The surface this binder covered was a stretch of beta strands and neighbouring loops, with both hydrophobic and charged side chains, on a STAS/SEC14 domain-containing protein from Flammeovirgaceae. The binder, a 63-residue minibinder, lay across it with two helices. The structures and outcomes here were all computed, and none was checked at the bench.

Target sequence: MKEKRTILFAGDTITIVVHEALALMEVIYYGFTTMEEFKKAWEIILDSDLNQIKVEKMLLDQNFMHVKHEAFSWWMDNWYPRASKKFNFFGNKNIAIVAAVNFVADFQTKEDVMKIRSKCPKLKVEIFGNYDSAVRWLKK

Starting binder: SPELRRILRQFERKAARYERERDRYFRENPGSPDAAPARYYFRVQIGRQEELIEIAEELLEAE

Here is the predicted structure of the unmutated complex.
């Protein structure tokens, strides 16, 4: 059985890997991310032909994420509505988030998850304390 | 592909940088109360780059 993986983006503080056999996209944060790099990474996802790459699951590894507060607002108010329209709405998709150790980022992520759950009840978003728990949940 | 080789080198440089930063941290901060979280941080960061290096190498071999 052949496992195909793609490195969709390899930036200074964000790397995106697609695992085709699992229909999984990983977004991995490594440190202090500028607004420019944050937007570039997420715009590359939006510009990708995800209809040909069937992504059904996302893992956002935010364990060592440090972004500006504006990144969360931009994602919710600008990126997500465009992605929702382009990909026929992410209904019935599973998003696992590995919690940030940075307290402010973790708090802001939890606030945004509440907004996502309110706006998109078919989208399953869960926060996990570690990578292994997140992966186990996505594989169910 | 030339881009995939560039990406591999980027992951290798990041791993080496984290290793140097780890060594500097523990040299400069003996007995730090943050030693345990710092060890965890560096282990995770280096381990992630090593995993990405493996992925990039597999992709290069598949070309």
């Amino acid at each position: 059985m052949k496992e195909k993986r793609t490195i969709l983006f390899a930036g200074d503080t964000i790397t995106i890997v697609v695992h085709e056999a699992l229909a999984l996209m990983e977004v991995i944060y490594y440190g202090f991310t500028t607004m420019e790099e944050f937007k570039k990474a997420w715009e590359i996802i939006l510009d990708s032909d995800l209809n040909q790459i069937k992504v059904e699951k996302m893992l956002l590894d935010q364990n060592f994420m440090h972004v500006k507060h504006e990144a969360f607002s931009w994602w919710m108010d600008n990126w997500y509505p465009r992605a929702s329209k382009k990909f026929n709405f992410f209904g019935n998709k599973n998003i696992a988030i590995v919690a940030a150790v940075n307290f402010v980022a973790d708090f802001q992520t939890k606030e945004d998850v509440m907004k996502i759950r309110s706006k998109c009840p078919k989208l399953k978003v869960e926060i996990f304390g570690n990578y292994d728990s997140a992966v186990r949940w996505l594989k169910k | 592909s030339p881009e995939l080789r560039r990406i591999l080198r980027q992951f290798e440089r990041k791993a080496a940088r984290y290793e140097r930063e780890r060594d500097r941290y523990f040299r400069e901060n003996p007995g730090s109360p943050d030693a345990a979280p710092a060890r965890y941080y560096f282990r995770v960061q280096i381990g992630r780059q090593e995993e990405l290096i493996e992925i990039a190498e597999e992709l290069l071999e598949a070309e």

The binder's first helix met the target around Ile7, Ala10 and the Gly11–Asp12 loop, while its second ran from target Phe64, past Asp61 and Tyr30, to Arg5. Each round edited the best design so far, which I'll call the parent.

Round 1 introduced Val44→Lys, a predicted improvement for binding. On the second helix, valine had simply rested against target Phe64. Lysine kept that contact and added a salt bridge to target Asp61. It probably suited the spot because its hydrocarbon stem can lie along a ring while its charged tip reaches an acid. This design became the parent.

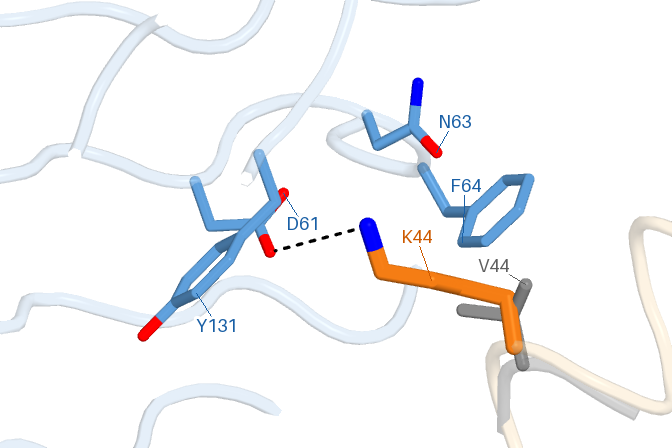
Val44→Lys, with the old side chain in gray, the new one in orange, and target Asp61, Asn63, Phe64 and Tyr131 in blue. Dashes in these pictures mark polar contacts in a single prediction; the description keeps to bonds found in a majority of the models.

In round 2, after Phe11→Leu/Leu52→Arg, predicted binding fell sharply. Binder Phe11 had sat against target Ile7, Ala10 and Thr15, and binder Leu52 against that same threonine. The variant could not be placed reliably on the target. Shrinking the ring or putting a charge on this largely nonpolar patch could each have hurt, and the parent stayed.

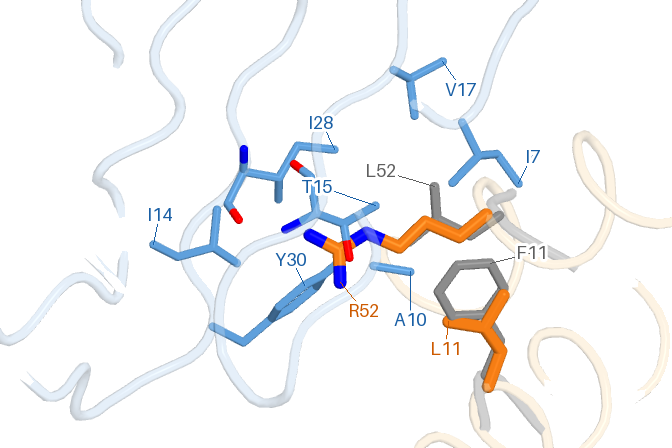
Phe11→Leu/Leu52→Arg overlaid on the parent's pose, near target Ile7, Ala10, Thr15, Val17 and Ile28.

The bottom line on round 3, Ile55→Val, was poorer predicted binding, so it was dropped. The isoleucine, on the second helix, had leaned on target strand residues Arg5 and Ile7. No dependable bound structure emerged for valine, but since it is just one carbon smaller, the position seemed to need isoleucine's reach.

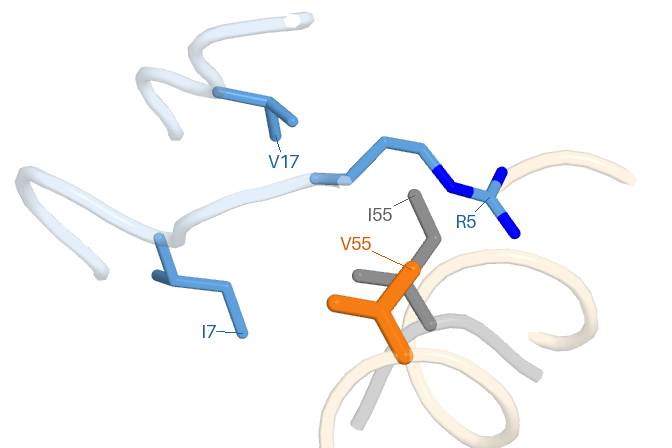
Ile55→Val beside target Arg5, Ile7 and Val17.

After Arg48→Asp/Ala56→Tyr in round 4, the binder was expected to bind far more loosely. Binder Arg48 had formed salt bridges with target Glu26 and Asp61 and touched Ile28, Tyr30 and Tyr131, whereas binder Ala56 only grazed target Ile7. The new arrangement was uncertain. An acid facing acids was a plausible culprit, though the bulky tyrosine may have contributed. Neither edit was kept.

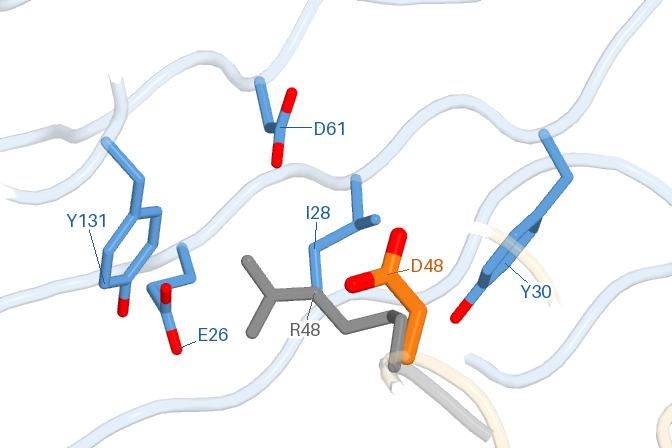
Arg48→Asp overlaid on the parent's pose, among target Glu26, Ile28, Tyr30, Asp61 and Tyr131.

Round 5's Lys14→Gln/Leu52→Asn variant was predicted to bind much more weakly than the parent and was set aside. On the first helix, Lys14 had hydrogen-bonded to the backbone of target Gly11 and Asp12, while binder Leu52 covered target Thr15. Without a trustworthy model of the complex, I could not separate the lost charge near Asp12 from the lost hydrophobic cover.

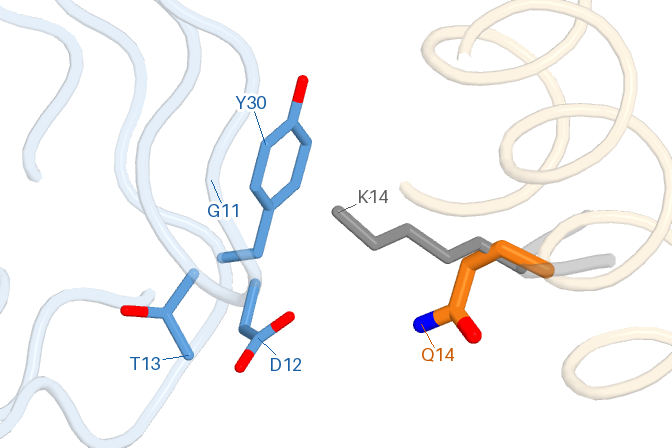
Lys14→Gln overlaid on the parent's pose, by target Gly11, Asp12, Thr13 and Tyr30.

Introduced in round 6, Lys44→Asp/Ile55→Gln was a major setback for modelled binding and went no further. It replaced the lysine paired with target Asp61 by a like charge, and put a polar amide where isoleucine had met target Arg5 and Ile7. Both looked like chemical mismatches, although the variant's own contacts could not be established.

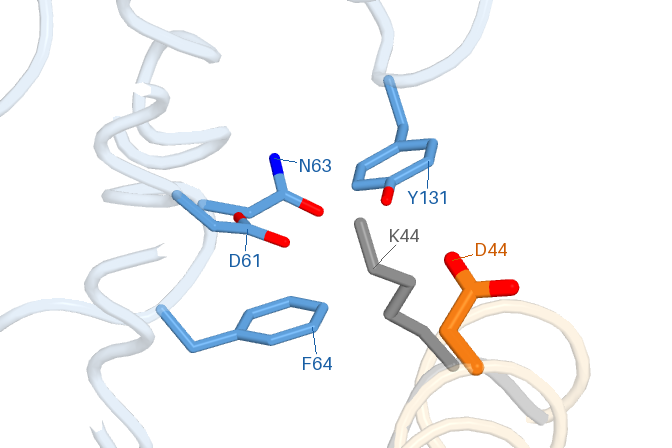
Lys44→Asp overlaid on the parent's pose, with target Asp61, Asn63, Phe64 and Tyr131.

In round 7, after Gln45→Asn/Leu52→Phe, predicted binding improved greatly. Where leucine had reached only target Thr15, phenylalanine spread across Thr15, Val17 and Ile28. The shorter binder Asn45 gave up glutamine's hydrogen bond to the target Tyr30 backbone and merely brushed Tyr30 and Phe64. Elsewhere, binder Lys14 gained a hydrogen bond to target Tyr30, binder Arg48 lost touch with that residue, and binder Glu51 came close to the like-charged target Glu26.

Fuller coverage of the strands by the ring was the likeliest explanation, but the edits arrived together, so the credit could not be divided. Both were carried forward.

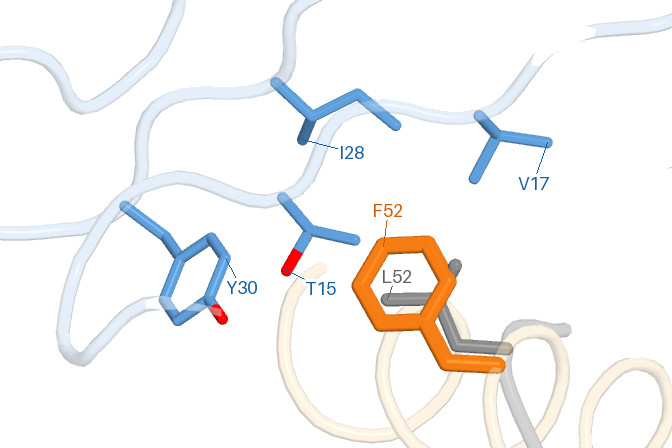
Leu52→Phe against target Thr15, Val17, Ile28 and Tyr30.

For round 8, Tyr18→Arg/Lys44→Ser, the verdict was much poorer computed binding. Binder Arg18 hydrogen-bonded and packed against target Tyr30, which the tyrosine had hardly reached. Serine, however, lost the lysine's salt bridge to target Asp61, its hydrogen bond to Asn63 and its contact with Phe64. Binder Tyr40 also let go of target Asn63 and Phe64. Those losses apparently outweighed the gain, and the parent stood.

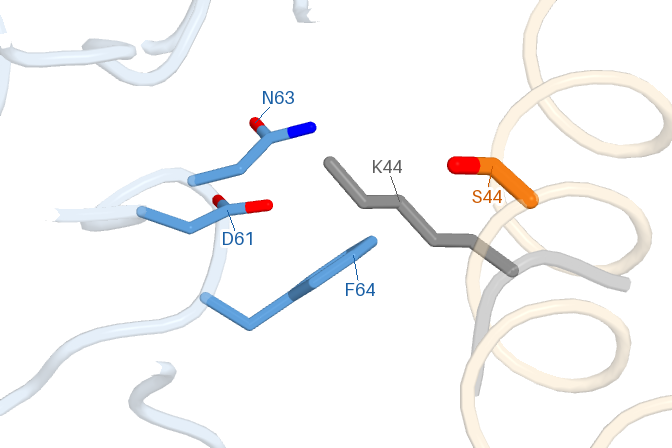
Lys44→Ser next to target Asp61, Asn63 and Phe64.

After Gln10→Glu/Ile55→Val in round 9, the binder was predicted to hold on far less tightly, and the pair was discarded. Binder Gln10 had hydrogen-bonded to the backbone of target Ala10 and Gly11, and binder Ile55 had contacted target Arg5, Thr6, Ile7 and Val17. The variant had no clear placement. Valine had already fared worse alone, and glutamate, whose charged side chain cannot donate a hydrogen bond, may have added to the cost.

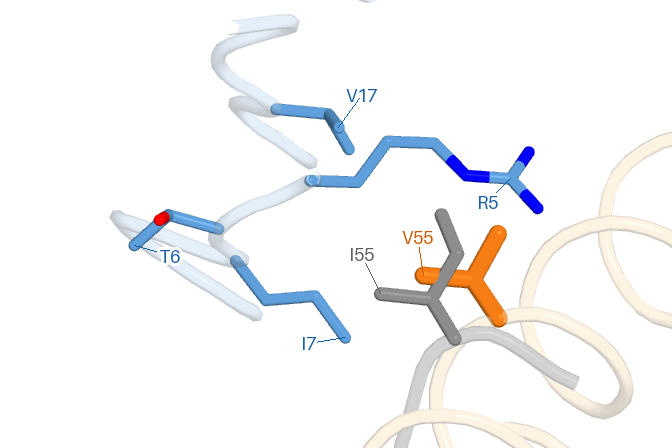
Ile55→Val with target Arg5, Thr6, Ile7 and Val17.

The Tyr40→Gln variant of round 10 was expected to bind much more weakly than the parent, which was retained. Tyrosine had hydrogen-bonded to target Asn63 and lain against Phe64, but glutamine made no lasting contact. The salt bridges from binder Lys44 to target Asp61 and from binder Arg48 to target Glu26 also disappeared, suggesting that the ring helped seat this end of the second helix.

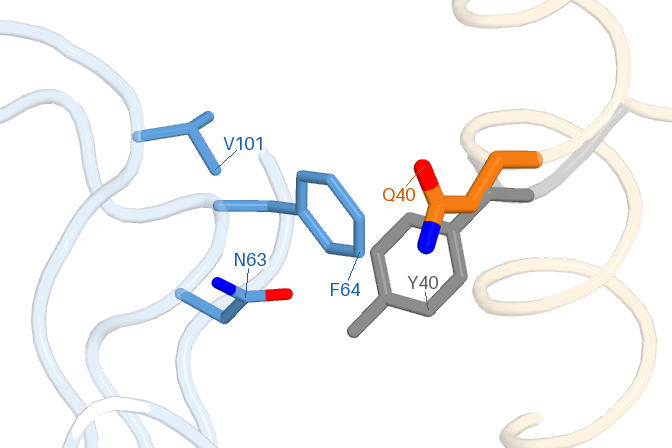
Tyr40→Gln near target Asn63, Phe64 and Val101.

Round 11 brought in Lys14→His/Glu50→Arg, an improvement for predicted binding. Histidine stayed against target Asp12 but gave up lysine's hydrogen bonds to Gly11, Asp12 and Tyr30, while binder Tyr18 gained one to the target Tyr30 backbone. Binder position 50 had no persistent target contact before or after. The contacts did not clearly explain the gain. Both edits passed into the new parent.

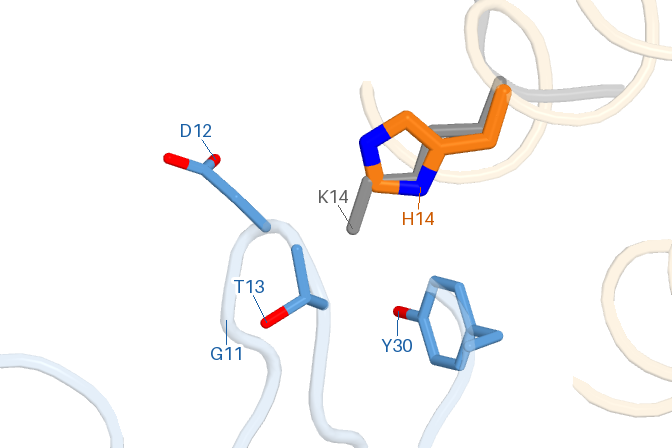
Lys14→His beside target Gly11, Asp12, Thr13 and Tyr30.

In round 12, after Ala56→Arg, modelled binding was greatly reduced, so alanine stayed. It had only skimmed target Ile7, and the arginine variant gave no reliable complex. Together with the earlier tyrosine here, this suggested that the position had little room for a large side chain.

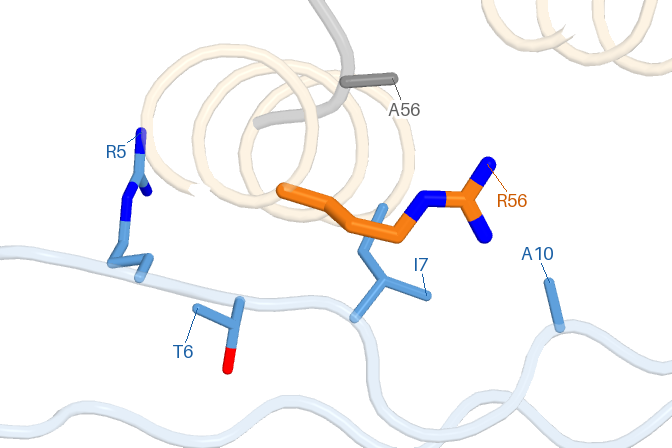
Ala56→Arg overlaid on the parent's pose, near target Arg5, Thr6, Ile7 and Ala10.

The upshot of round 13, Phe11→Tyr/Phe52→His, was far poorer predicted binding, and neither edit survived. Binder Phe11 had covered target Ile7, Ala10 and Thr15, and binder Phe52 had covered target Thr15, Val17, Ile28 and Tyr30. The new contacts were unresolved. Both replacements kept a ring but added polar atoms, which may have been costly to bury against these strands.

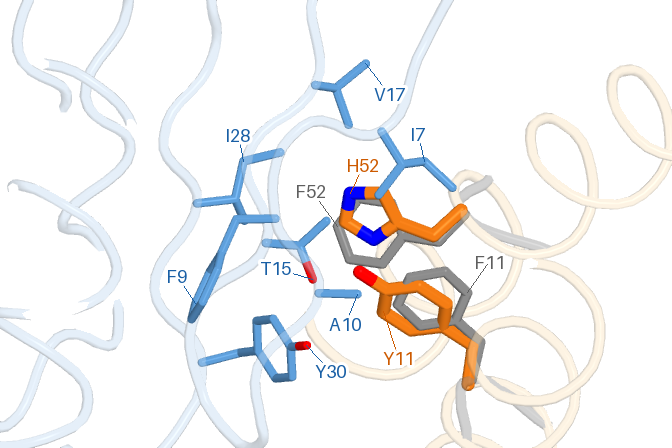
Phe11→Tyr/Phe52→His overlaid on the parent's pose, with target Ile7, Ala10, Thr15, Val17, Ile28 and Tyr30.

After His14→Tyr in round 14, the binder was expected to bind much more loosely, and histidine remained. It had nestled against target Asp12. Perhaps the longer, rigid tyrosine fitted that loop less easily than histidine or a flexible lysine, but there was no credible bound model to confirm it.

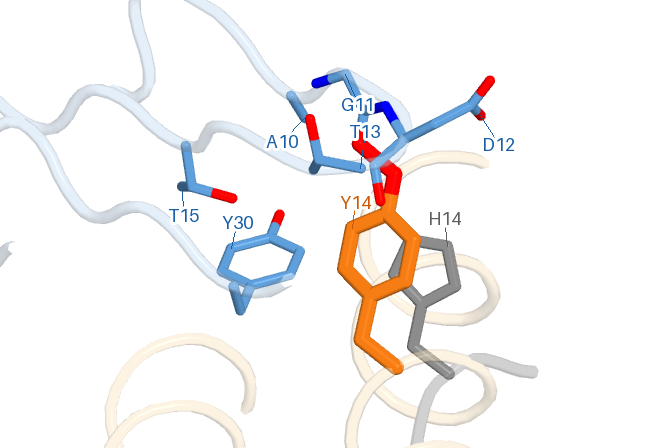
His14→Tyr by target Gly11, Asp12, Thr13 and Tyr30.

Round 15's Tyr40→Phe/Lys44→Gly variant was computed to bind far more weakly than the parent and was rejected. Binder Phe40 touched target Phe64 and Val101 but lacked the hydroxyl to bond with Asn63. Glycine lost lysine's links to target Asp61 and Asn63, and binder Tyr41 came off target Phe64. The missing polar contacts probably mattered, and glycine may also have loosened the helix.

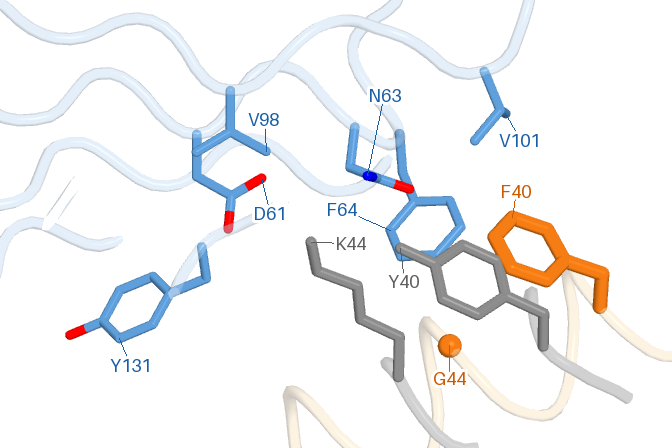
Tyr40→Phe/Lys44→Gly among target Asp61, Asn63, Phe64 and Val101.

Introduced in round 16, His14→Gln/Arg48→Phe was a large predicted setback. Glutamine scarcely reached target Gly11, Asp12 and Tyr30. Phenylalanine preserved arginine's contact with target Ile28 but not its salt bridges to Glu26 and Asp61, hinting that packing alone was insufficient there. A new salt bridge from binder Glu51 to target Arg5 did not rescue the design, and the parent was unchanged.

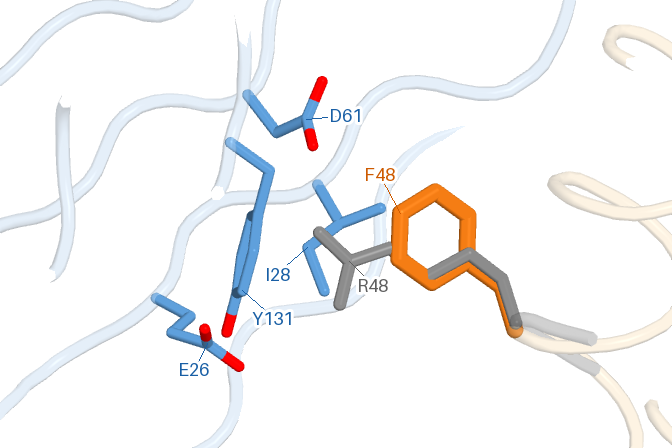
Arg48→Phe facing target Glu26, Ile28, Asp61 and Tyr131.

In round 17, after Ile7→Lys/Tyr40→Glu, computed binding dropped steeply, and both edits were left behind. The binder's Ile7 had rested on target Ala10, and its Tyr40 on target Asn63 and Phe64. Where the variant sat was unclear, but either edit could have hurt by placing a charge against a nonpolar partner.

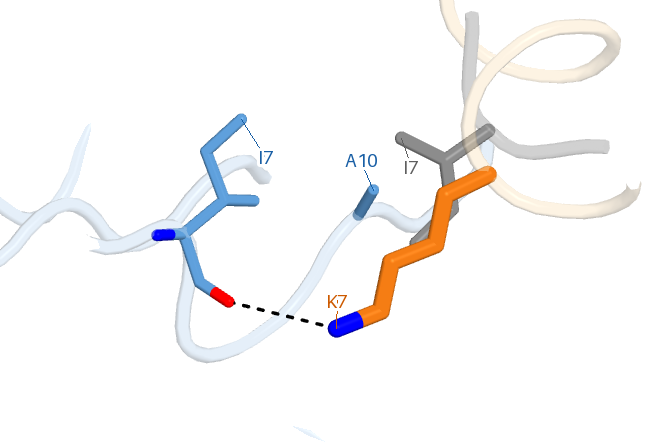
Binder Ile7→Lys opposite target Ile7 and Ala10.

The bottom line on round 18, Arg48→Tyr/Ile55→Thr, was much poorer expected binding, so the parent held. Tyrosine removed the charge that had paired with target Glu26 and Asp61. Threonine offered less hydrophobic surface where isoleucine had met target Arg5, Ile7 and Val17. With no firm placement of the variant, both remained possible causes.

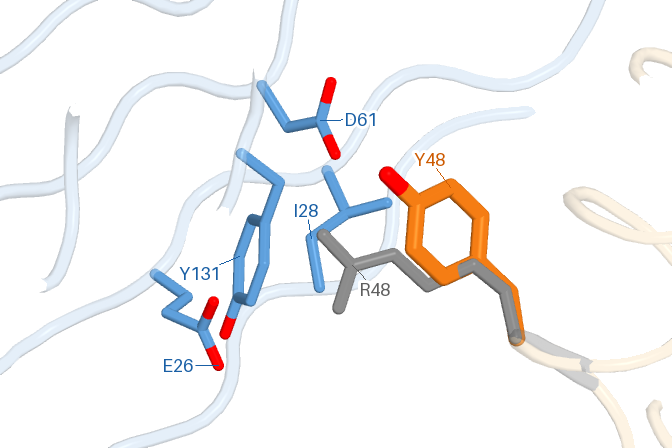
Arg48→Tyr overlaid on the parent's pose, with target Glu26, Ile28, Asp61 and Tyr131.

After His14→Lys/Phe52→Leu in round 19, the binder was predicted to bind far more loosely, and these reversions were not adopted. Lysine recovered its hydrogen bonds to the backbone of target Gly11 and Asp12, but leucine reached only target Thr15, giving up Val17, Ile28 and Tyr30. Binder Tyr18 and Tyr40 also lost their hydrogen bonds to the target. As lysine had served well alongside Phe52 earlier, the missing ring was the stronger suspect.

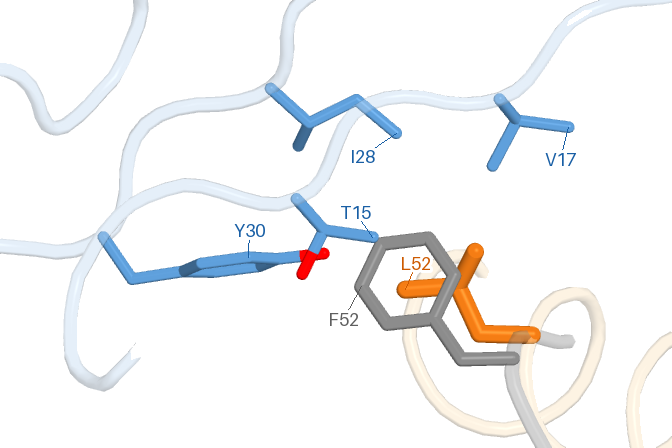
Phe52→Leu against target Thr15, Val17, Ile28 and Tyr30.

The best design overall came from round 11 and carried Lys14→His/Val44→Lys/Gln45→Asn/Glu50→Arg/Leu52→Phe. Its predicted binding was far better than the starting design's, and its interface was modelled with confidence.

Final binder: SPELRRILRQFERHAARYERERDRYFRENPGSPDAAPARYYFRKNIGRQREFIEIAEELLEAE

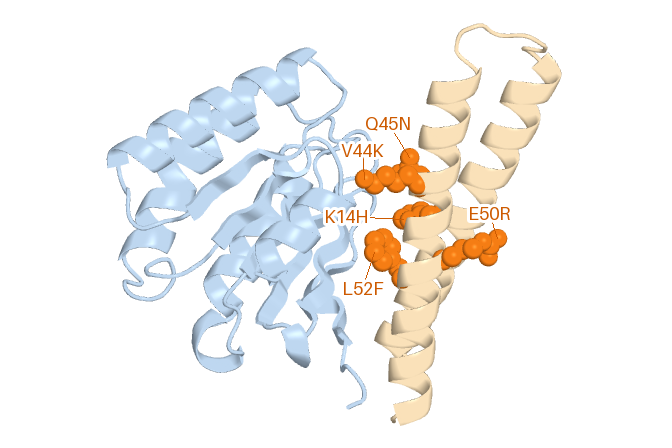
The whole final complex, with the target in pale blue, the binder in pale orange and the side chains that differ from the start as orange spheres.

What the predictions favored on this target was hydrophobic cover over the strands, with positive charge beside it. The cover came from binder Phe11, Phe52 and Ile55, which together lay over target Ile7, Ala10, Thr15, Val17 and Ile28. The charge came from the binder's long, basic Lys44 and Arg48, which between them engaged target Asp61 and Glu26. At the loops, the preferred design used binder Tyr40 to offer a ring to target Phe64 and a hydrogen bond to Asn63, binder Gln10 to bond with the target backbone, and binder His14 to rest on target Asp12, although histidine's benefit was never separated from that of Arg50.

The predictions went against designs with smaller or more polar residues at binder positions 11, 52 and 55, without the positive charge at 44 or 48, or with Tyr40 replaced. Many of those edits came in pairs, so the clearest things to avoid were those tried alone: valine at 55, glutamine at 40, arginine at 56 and tyrosine at 14.